User: The target is the twitching motility protein PilT: MVIVALDTNALMVPVELEIRIFEELELLLPSPEFVIPEPVLQELSSLKHGKGVASRAARVGLDLAKMRCKIIKTENAAADESFLELSYTSQIDYVVTNDLSLRDRLLGTGIPVVGVRGQNTLHIMEP
The starting minibinder is: QIENMSEEELRIRMLLAKAEYEDLMEDLEETEDEEEAEEIRARMEAVVAEYKELFKALQEKKNQ

The two are predicted to dock like this:
């Protein structure tokens, strides 16, 4: 069993591209449990308003988060910093993100990062 | 196409259709142009039809 945290874009971009992110993560990783830090939930909630493709993706991403993820409270209110907080406190085993800066910082804390490529392709980057 | 979608893909497509329908409902409430209203209703009808197809496919996968 491993704890897998997803960033905001990992929930939104696969929605727009119709990538089955949770099914692919379940195939890739041993018995994953999915989490998001509370700042990620707040980012999704702030992006859902209005009309249009991006707002719809945020609404769907929020629904998927509520269906598939547990929400973890963090002391840090910034999303990137909340992932680093969870890594430093040994609360997560993997982070799903395509953000290169966040990835490099997380690898520096000693945990692997999962990147999303198109067509339901995931890859693991080890620290 | 629909027949090849996984359960998760079907759920995502259904949620997107629902979200589009919500946007269209808002557009319909805001318009005063009868021609535009007819176009919106036609699109809403197409979205409902797509949702029903996706739902049927999802139920078939859950029964297998």
């Amino acid at each position: 069993m491993v704890i897998v945290a997803l960033d905001t874009n990992a929930l939104m971009v696969p929605v727009e591209l119709e990538i089955r992110i949770f099914e692919e993560l379940e195939l890739l990783l041993p018995s994953p449990e999915f989490v998001i830090p509370e700042p990620v939930l707040q980012e999704l909630s702030s992006l859902k308003h209005g009309k249009g493709v991006a707002s719809r993706a945020a609404r769907v991403g929020l629904d998927l988060a509520k269906m598939r993820c547990k929400i973890i409270k963090t002391e840090n209110a910034a999303a990137d910093e909340s992932f680093l907080e969870l890594s430093y406190t040994s609360q997560i085993d993997y982070v799903v993100t395509n953000d290169l800066s966040l990835r490099d910082r997380l690898l520096g804390t000693g945990i692997p990062v999962v990147g999303v490529r198109g067509q339901n392709t995931l890859h693991i980057m080890e620290p | 196409q629909i027949e090849n979608m996984s359960e998760e893909e079907l759920r995502i497509r259904m949620l997107l259709a629902k979200a589009e329908y919500e946007d269209l409902m808002e557009d319909l409430e805001e318009t005063e142009d009868e021609e535009e209203a007819e176009e919106i209703r036609a699109r809403m009808e197409a979205v409902v039809a797509e949702y029903k197809e996706l739902f049927k496919a999802l139920q078939e996968k859950k029964n297998q």

Reply: All structures and binding effects discussed here are computed, not measured.

User: The first step changes binder L to D at position 15 and E to Q at position 30. L15 rests against target V60, D63 and L64, and E30 forms a salt bridge with target K51. Hypothetically, would binding get better or worse?

Reply: Far worse, by prediction, so the starting design remains our reference. No reliable bound arrangement emerges. Placing a carboxylate beside hydrophobic residues and target D63 is plausibly costly, but either substitution could contribute.

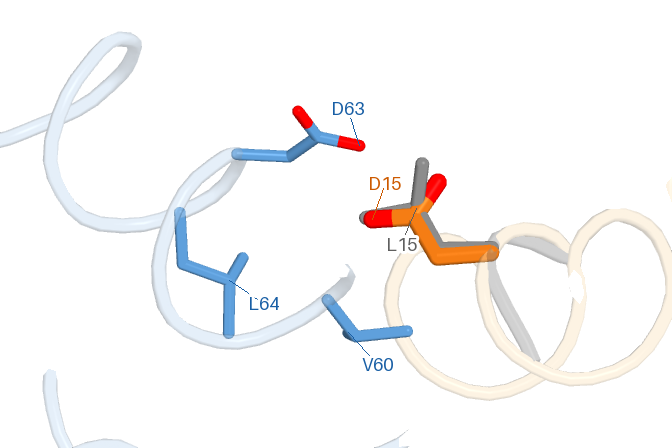
L to D at position 15, overlaid on the earlier pose near target V60, D63 and L64, with the old side chain gray, the new one orange and target residues blue. Here and below, any dashes link polar atoms that lie close in one sampled model; the text goes by what most predictions agree on, which may be fewer bonds.

User: Take E to R at position 20 with D to E at position 23. Binder E20 grazes target R56, while D23 touches target K51, pairs with R56 and R59, and hydrogen-bonds to the G52 backbone. Does this variant hold on more tightly?

Reply: Seemingly not; its predicted grip loosens greatly, and its placement is uncertain. Arginine may be repelled by this basic patch, and the longer glutamate may fit poorly where aspartate sat.

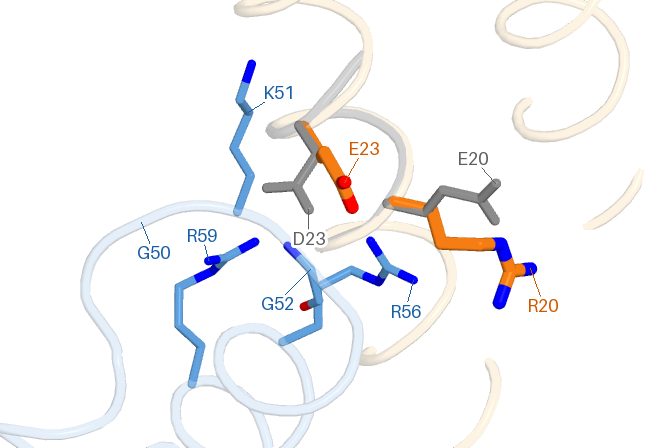
E to R at position 20 and D to E at position 23, overlaid on the earlier pose near target K51, G52, R56 and R59.

User: Binder A57, on the second helix, has no lasting target contact. If we swap A to Q at position 57, does the hold change?

Reply: Not really; it is predicted to stay about the same, and the reference stands. Glutamine also makes no steady contact, probably because it lies away from the interface.

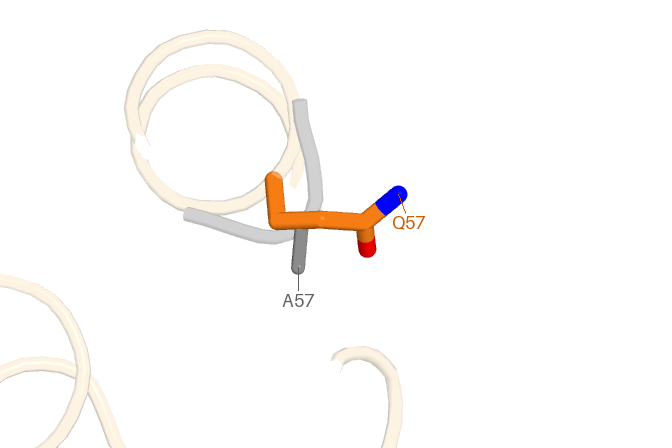
A to Q at position 57, with no target residue near enough to draw.

User: Categorise L to V at position 15, where leucine meets target V60, D63 and L64: affinity-enhancing, affinity-reducing or affinity-neutral?

Reply: Strongly affinity-reducing, in prediction, with no dependable bound structure. Valine is still hydrophobic, so its shorter, beta-branched shape is the likely problem: it reaches less far and suits a helix less well.

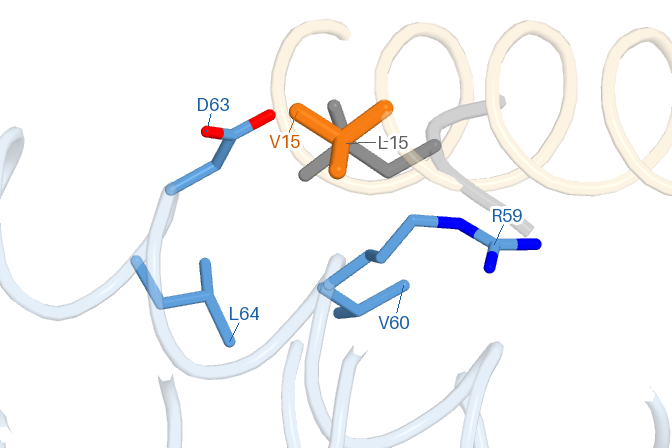
L to V at position 15, beside target R59, V60, D63 and L64.

User: Consider E to S at position 8 with L to I at position 16. Binder E8 lies against target R20, F22 and E23 and hydrogen-bonds to the backbone of I21 through E23. Binder L16 touches target V15 and V60. Does the pair strengthen or weaken the complex?

Reply: It weakens the modelled complex. S8 hydrogen-bonds to target R68 instead, and I16 meets target P14 and V15. Binder S6 also loses its hydrogen bond to target E23, and binder E9 its salt bridge to target R20. Losing the backbone anchor may explain this, though the substitutions are not separated.

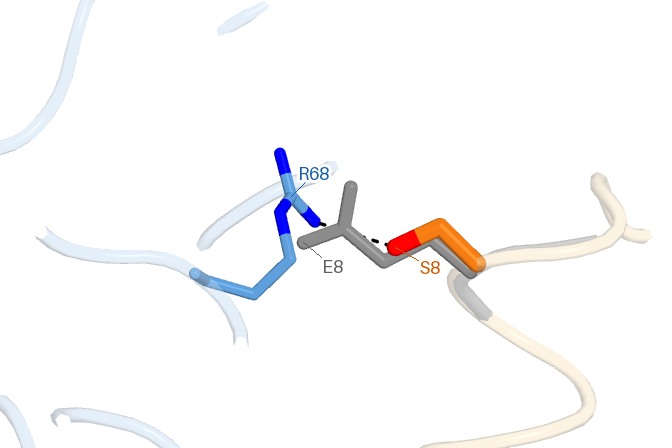
E to S at position 8 near target R68, with the old binder overlaid on the new pose.

User: Binder R11 only brushes target M67, as binder E20 does target R56. Would R to Y at position 11 with E to I at position 20 make binding worse or better?

Reply: Better, by prediction, and this becomes the reference. Y11 settles against target L64 and M67, and I20 against target R56, while binder L16 shifts from target V60 to R56. Added nonpolar contact probably helps, since even arginine offers a hydrocarbon stem, but neither substitution can claim the credit alone.

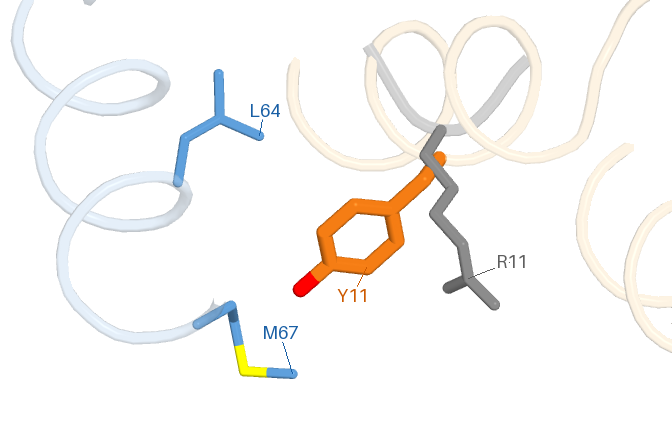
R to Y at position 11, beside target L64 and M67.

User: Binder I20 now leans on target R56. Does the variant with I to D at position 20 hold on more tightly?

Reply: Seemingly not; its computed grip loosens. D20 gains a salt bridge to target R56, but binder A19 and D23 stop nestling against that arginine, and D23 loses its bond to target G52. The new charge pair apparently cannot repay the lost close fit.

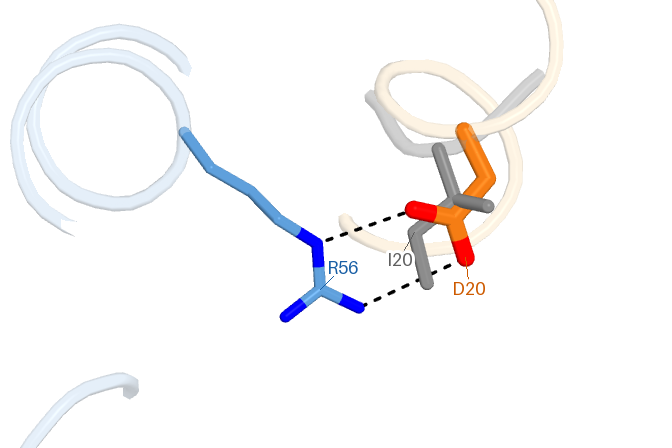
I to D at position 20, beside target R56.

User: In the reference, binder I12 touches target P14 and L64. If we swap I to T at position 12, does it hold any differently?

Reply: Yes, it is predicted to hold better, and T12 joins the reference. Threonine keeps only the P14 contact, binder Y11 gains a hydrogen bond to target R68, and binder L16 leaves target R56. A smaller residue may let its neighbours settle, but the contacts do not clearly explain the gain.

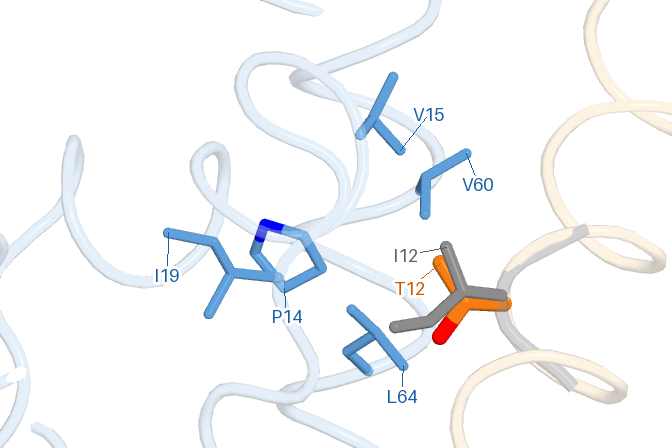
I to T at position 12, among target P14, V15, I19, V60 and L64.

User: How would you categorise R to K at position 13 with L to F at position 15? Binder R13 has no steady target partner, and L15 touches target V60, D63 and L64.

Reply: Affinity-enhancing, in prediction, and both substitutions enter the reference. F15 keeps leucine's partners and reaches target M67, while K13 stays unengaged. Binder L16 regains target R56 and V60, although Y11 loses target L64 and R68, and E9 its salt bridge. The ring probably fills the hydrophobic patch better, but its effect is not isolated.

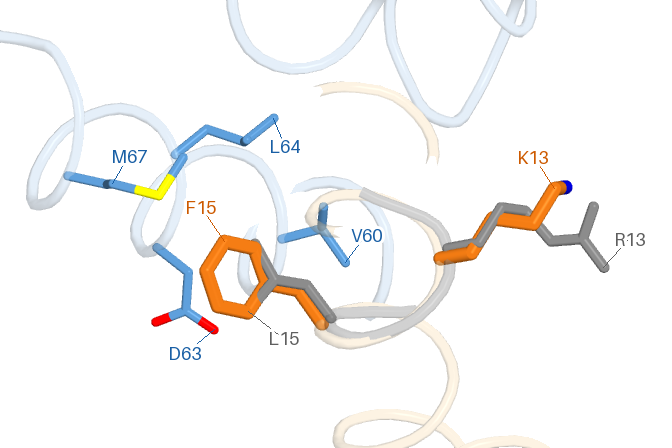
L to F at position 15 and R to K at position 13, with target V60, D63, L64 and M67.

User: Binder A19 touches target R56, and its backbone hydrogen-bonds to target R59. Binder E26 lies against target K51. Does A to E at position 19 with E to V at position 26 strengthen or weaken the complex?

Reply: It is predicted to weaken it. E19 pairs with target R59 but sits near the acidic target D63, and V26 hardly reaches K51. Binder E22 loses its bridge to R59, and D23 its bond to target G52. E19 may be competing with an existing charge network, though V26 could also contribute.

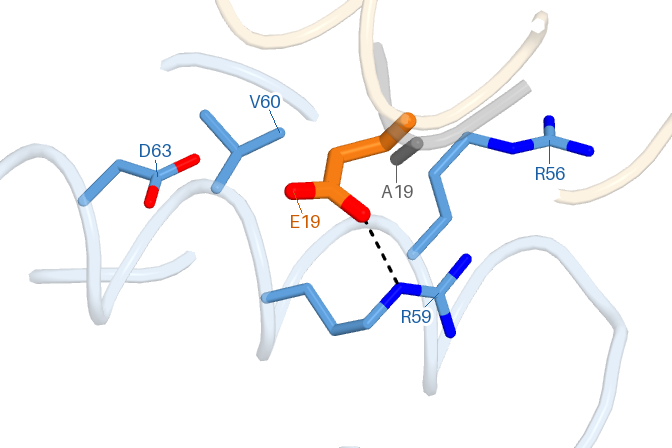
A to E at position 19, near target R56, R59, V60 and D63.

User: Binder Y11 rests on target M67. Hypothetically, would Y to V at position 11 make binding worse or better?

Reply: Neither, by prediction, so the reference keeps tyrosine. V11 also touches M67, suggesting that a modest hydrophobic side chain suffices here.

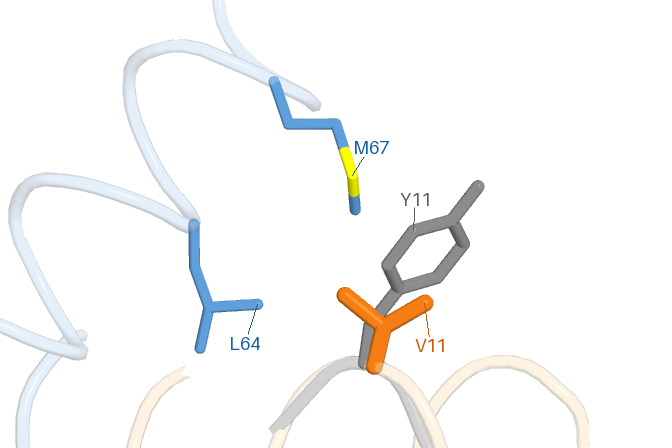
Y to V at position 11, beside target L64 and M67.

User: The next step is A to V at position 19, where alanine contacts target R56 and R59. Is the hold tighter?

Reply: Seemingly not; the predicted grip stays similar, and alanine remains. V19 keeps the backbone bond and lies against both arginines, and binder Y11 regains target L64 and R68. However, binder D23 loses its bond to target G52 and its snug fit against R56, so gains and losses may cancel.

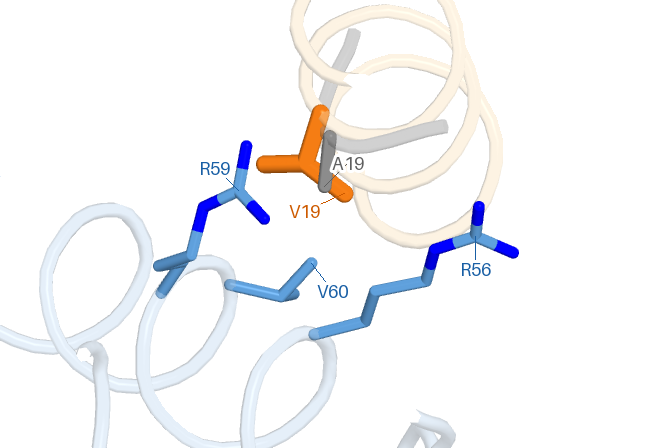
A to V at position 19, beside target R56, R59 and V60.

User: Binder E8 hydrogen-bonds to the target backbone from I21 to E23, and binder E26 touches target K51. With E to D at position 8 and E to A at position 26, does the hold change?

Reply: Yes, the binder is expected to lose hold. D8 forms a salt bridge with target R68 but lacks the backbone bonds and sits near the target's acidic E23 and E26. Binder A26 scarcely meets K51. Aspartate may be too short to anchor here, although both substitutions remove contacts.

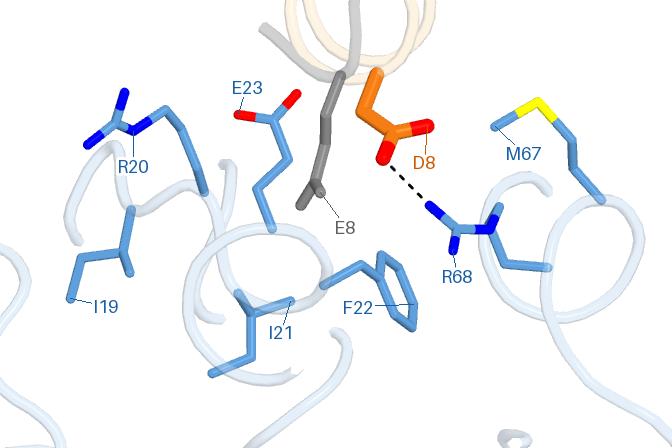
E to D at position 8, near target I21, F22, E23 and R68.

User: Binder Y11 touches target M67, and F15 covers target V60, D63, L64 and M67. Categorise Y to M at position 11 with F to T at position 15.

Reply: Strongly affinity-reducing, as modelled. M11 retains M67, but T15 reaches only V60, which binder L16 no longer touches. Since position 11 tolerates valine and position 15 does not, the small threonine is the likelier cause.

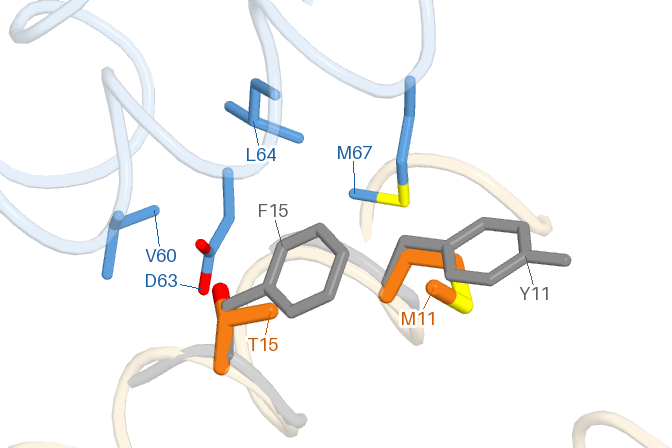
Y to M at position 11 and F to T at position 15, with target V60, D63, L64 and M67.

User: Binder E9 lies against target R20, and F15 covers that same patch. Does E to D at position 9 with F to H at position 15 strengthen or weaken the complex?

Reply: It weakens the predicted complex. D9 adds a salt bridge to R20, and H15 hydrogen-bonds to target D63 and keeps V60, but gives up L64 and M67. The new polar bonds seem not to replace hydrophobic coverage, though D9's share is unknown.

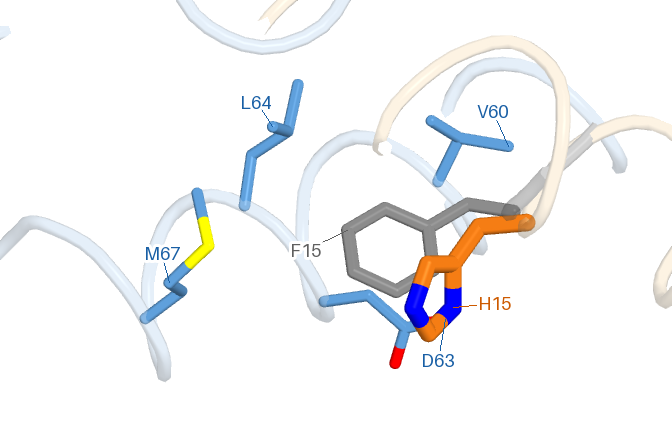
F to H at position 15, beside target V60, D63, L64 and M67.

User: Would A to R at position 19, where alanine sits against target R56 and R59, make binding worse or better?

Reply: Far worse, by prediction, with no trustworthy placement on the target. A long, positive side chain probably crowds and repels those arginines, whereas compact alanine and valine fit.

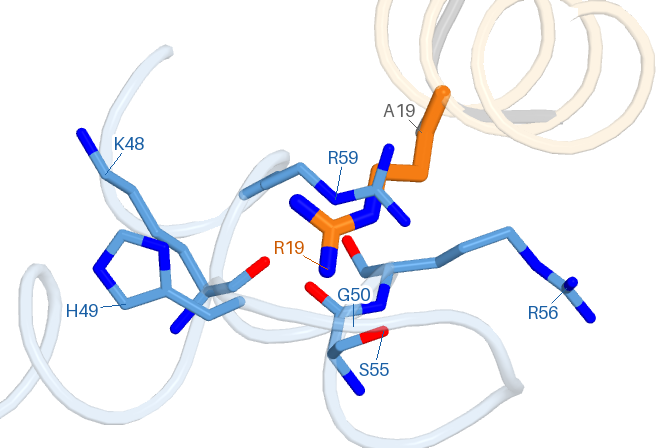
A to R at position 19, overlaid on the earlier pose near target S55, R56 and R59.

User: Take E to D at position 8 with E to M at position 22. Binder E8 bonds to the target backbone from I21 to E23, and binder E22 pairs with target R59. Does this variant hold more tightly?

Reply: Seemingly not; its predicted grip loosens greatly. D8 again trades the backbone bonds for target R68, M22 only grazes R59, and binder D23 loses its bond to target G52. Disturbing both ends of the interface together may explain the size of the drop.

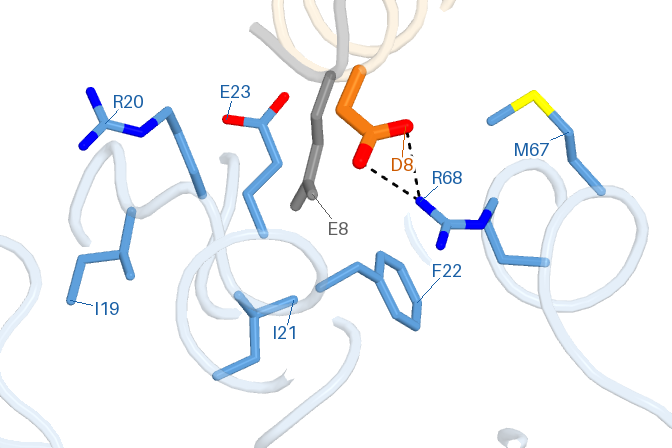
E to D at position 8, with target R20, I21, F22, E23 and R68.

User: Which design comes out best overall?

Reply: The reference carrying Y11, T12, K13, F15 and I20, which is predicted to bind far better than the start, with a confidently modelled interface: QIENMSEEELYTKMFLAKAIYEDLMEDLEETEDEEEAEEIRARMEAVVAEYKELFKALQEKKNQ

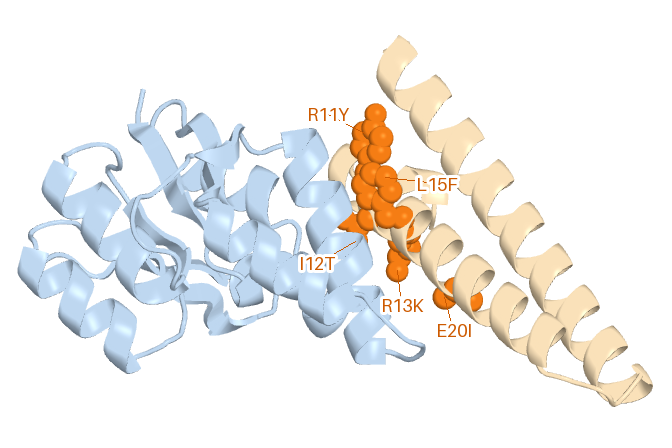
The final complex, with the target pale blue, the binder pale orange and side chains that differ from the start as orange spheres.

User: What does this target want from a binder?

Reply: The predictions favor a helix with a hydrophobic centre and acidic flanks. At binder position 15, they favor a large nonpolar side chain, with phenylalanine covering target V60, D63, L64 and M67. Around it, they support tyrosine or valine at 11, threonine over isoleucine at 12, alanine or valine at 19, and isoleucine over aspartate at 20, with L16 also touching the target.

On one flank, they favor binder E8 reaching the target backbone from I21 to E23. On the other, they favor keeping binder E22, D23, E26 and E30, which join the untested D27 in facing target K51, R56 and R59. The evidence for these acids comes from paired substitutions, so their individual worth is less certain.

The predictions argue against small or polar residues at 15, charged residues at 19 and a shortened side chain at 8. They also suggest that a new salt bridge is a poor trade when it costs backbone hydrogen bonds or close hydrophobic contact.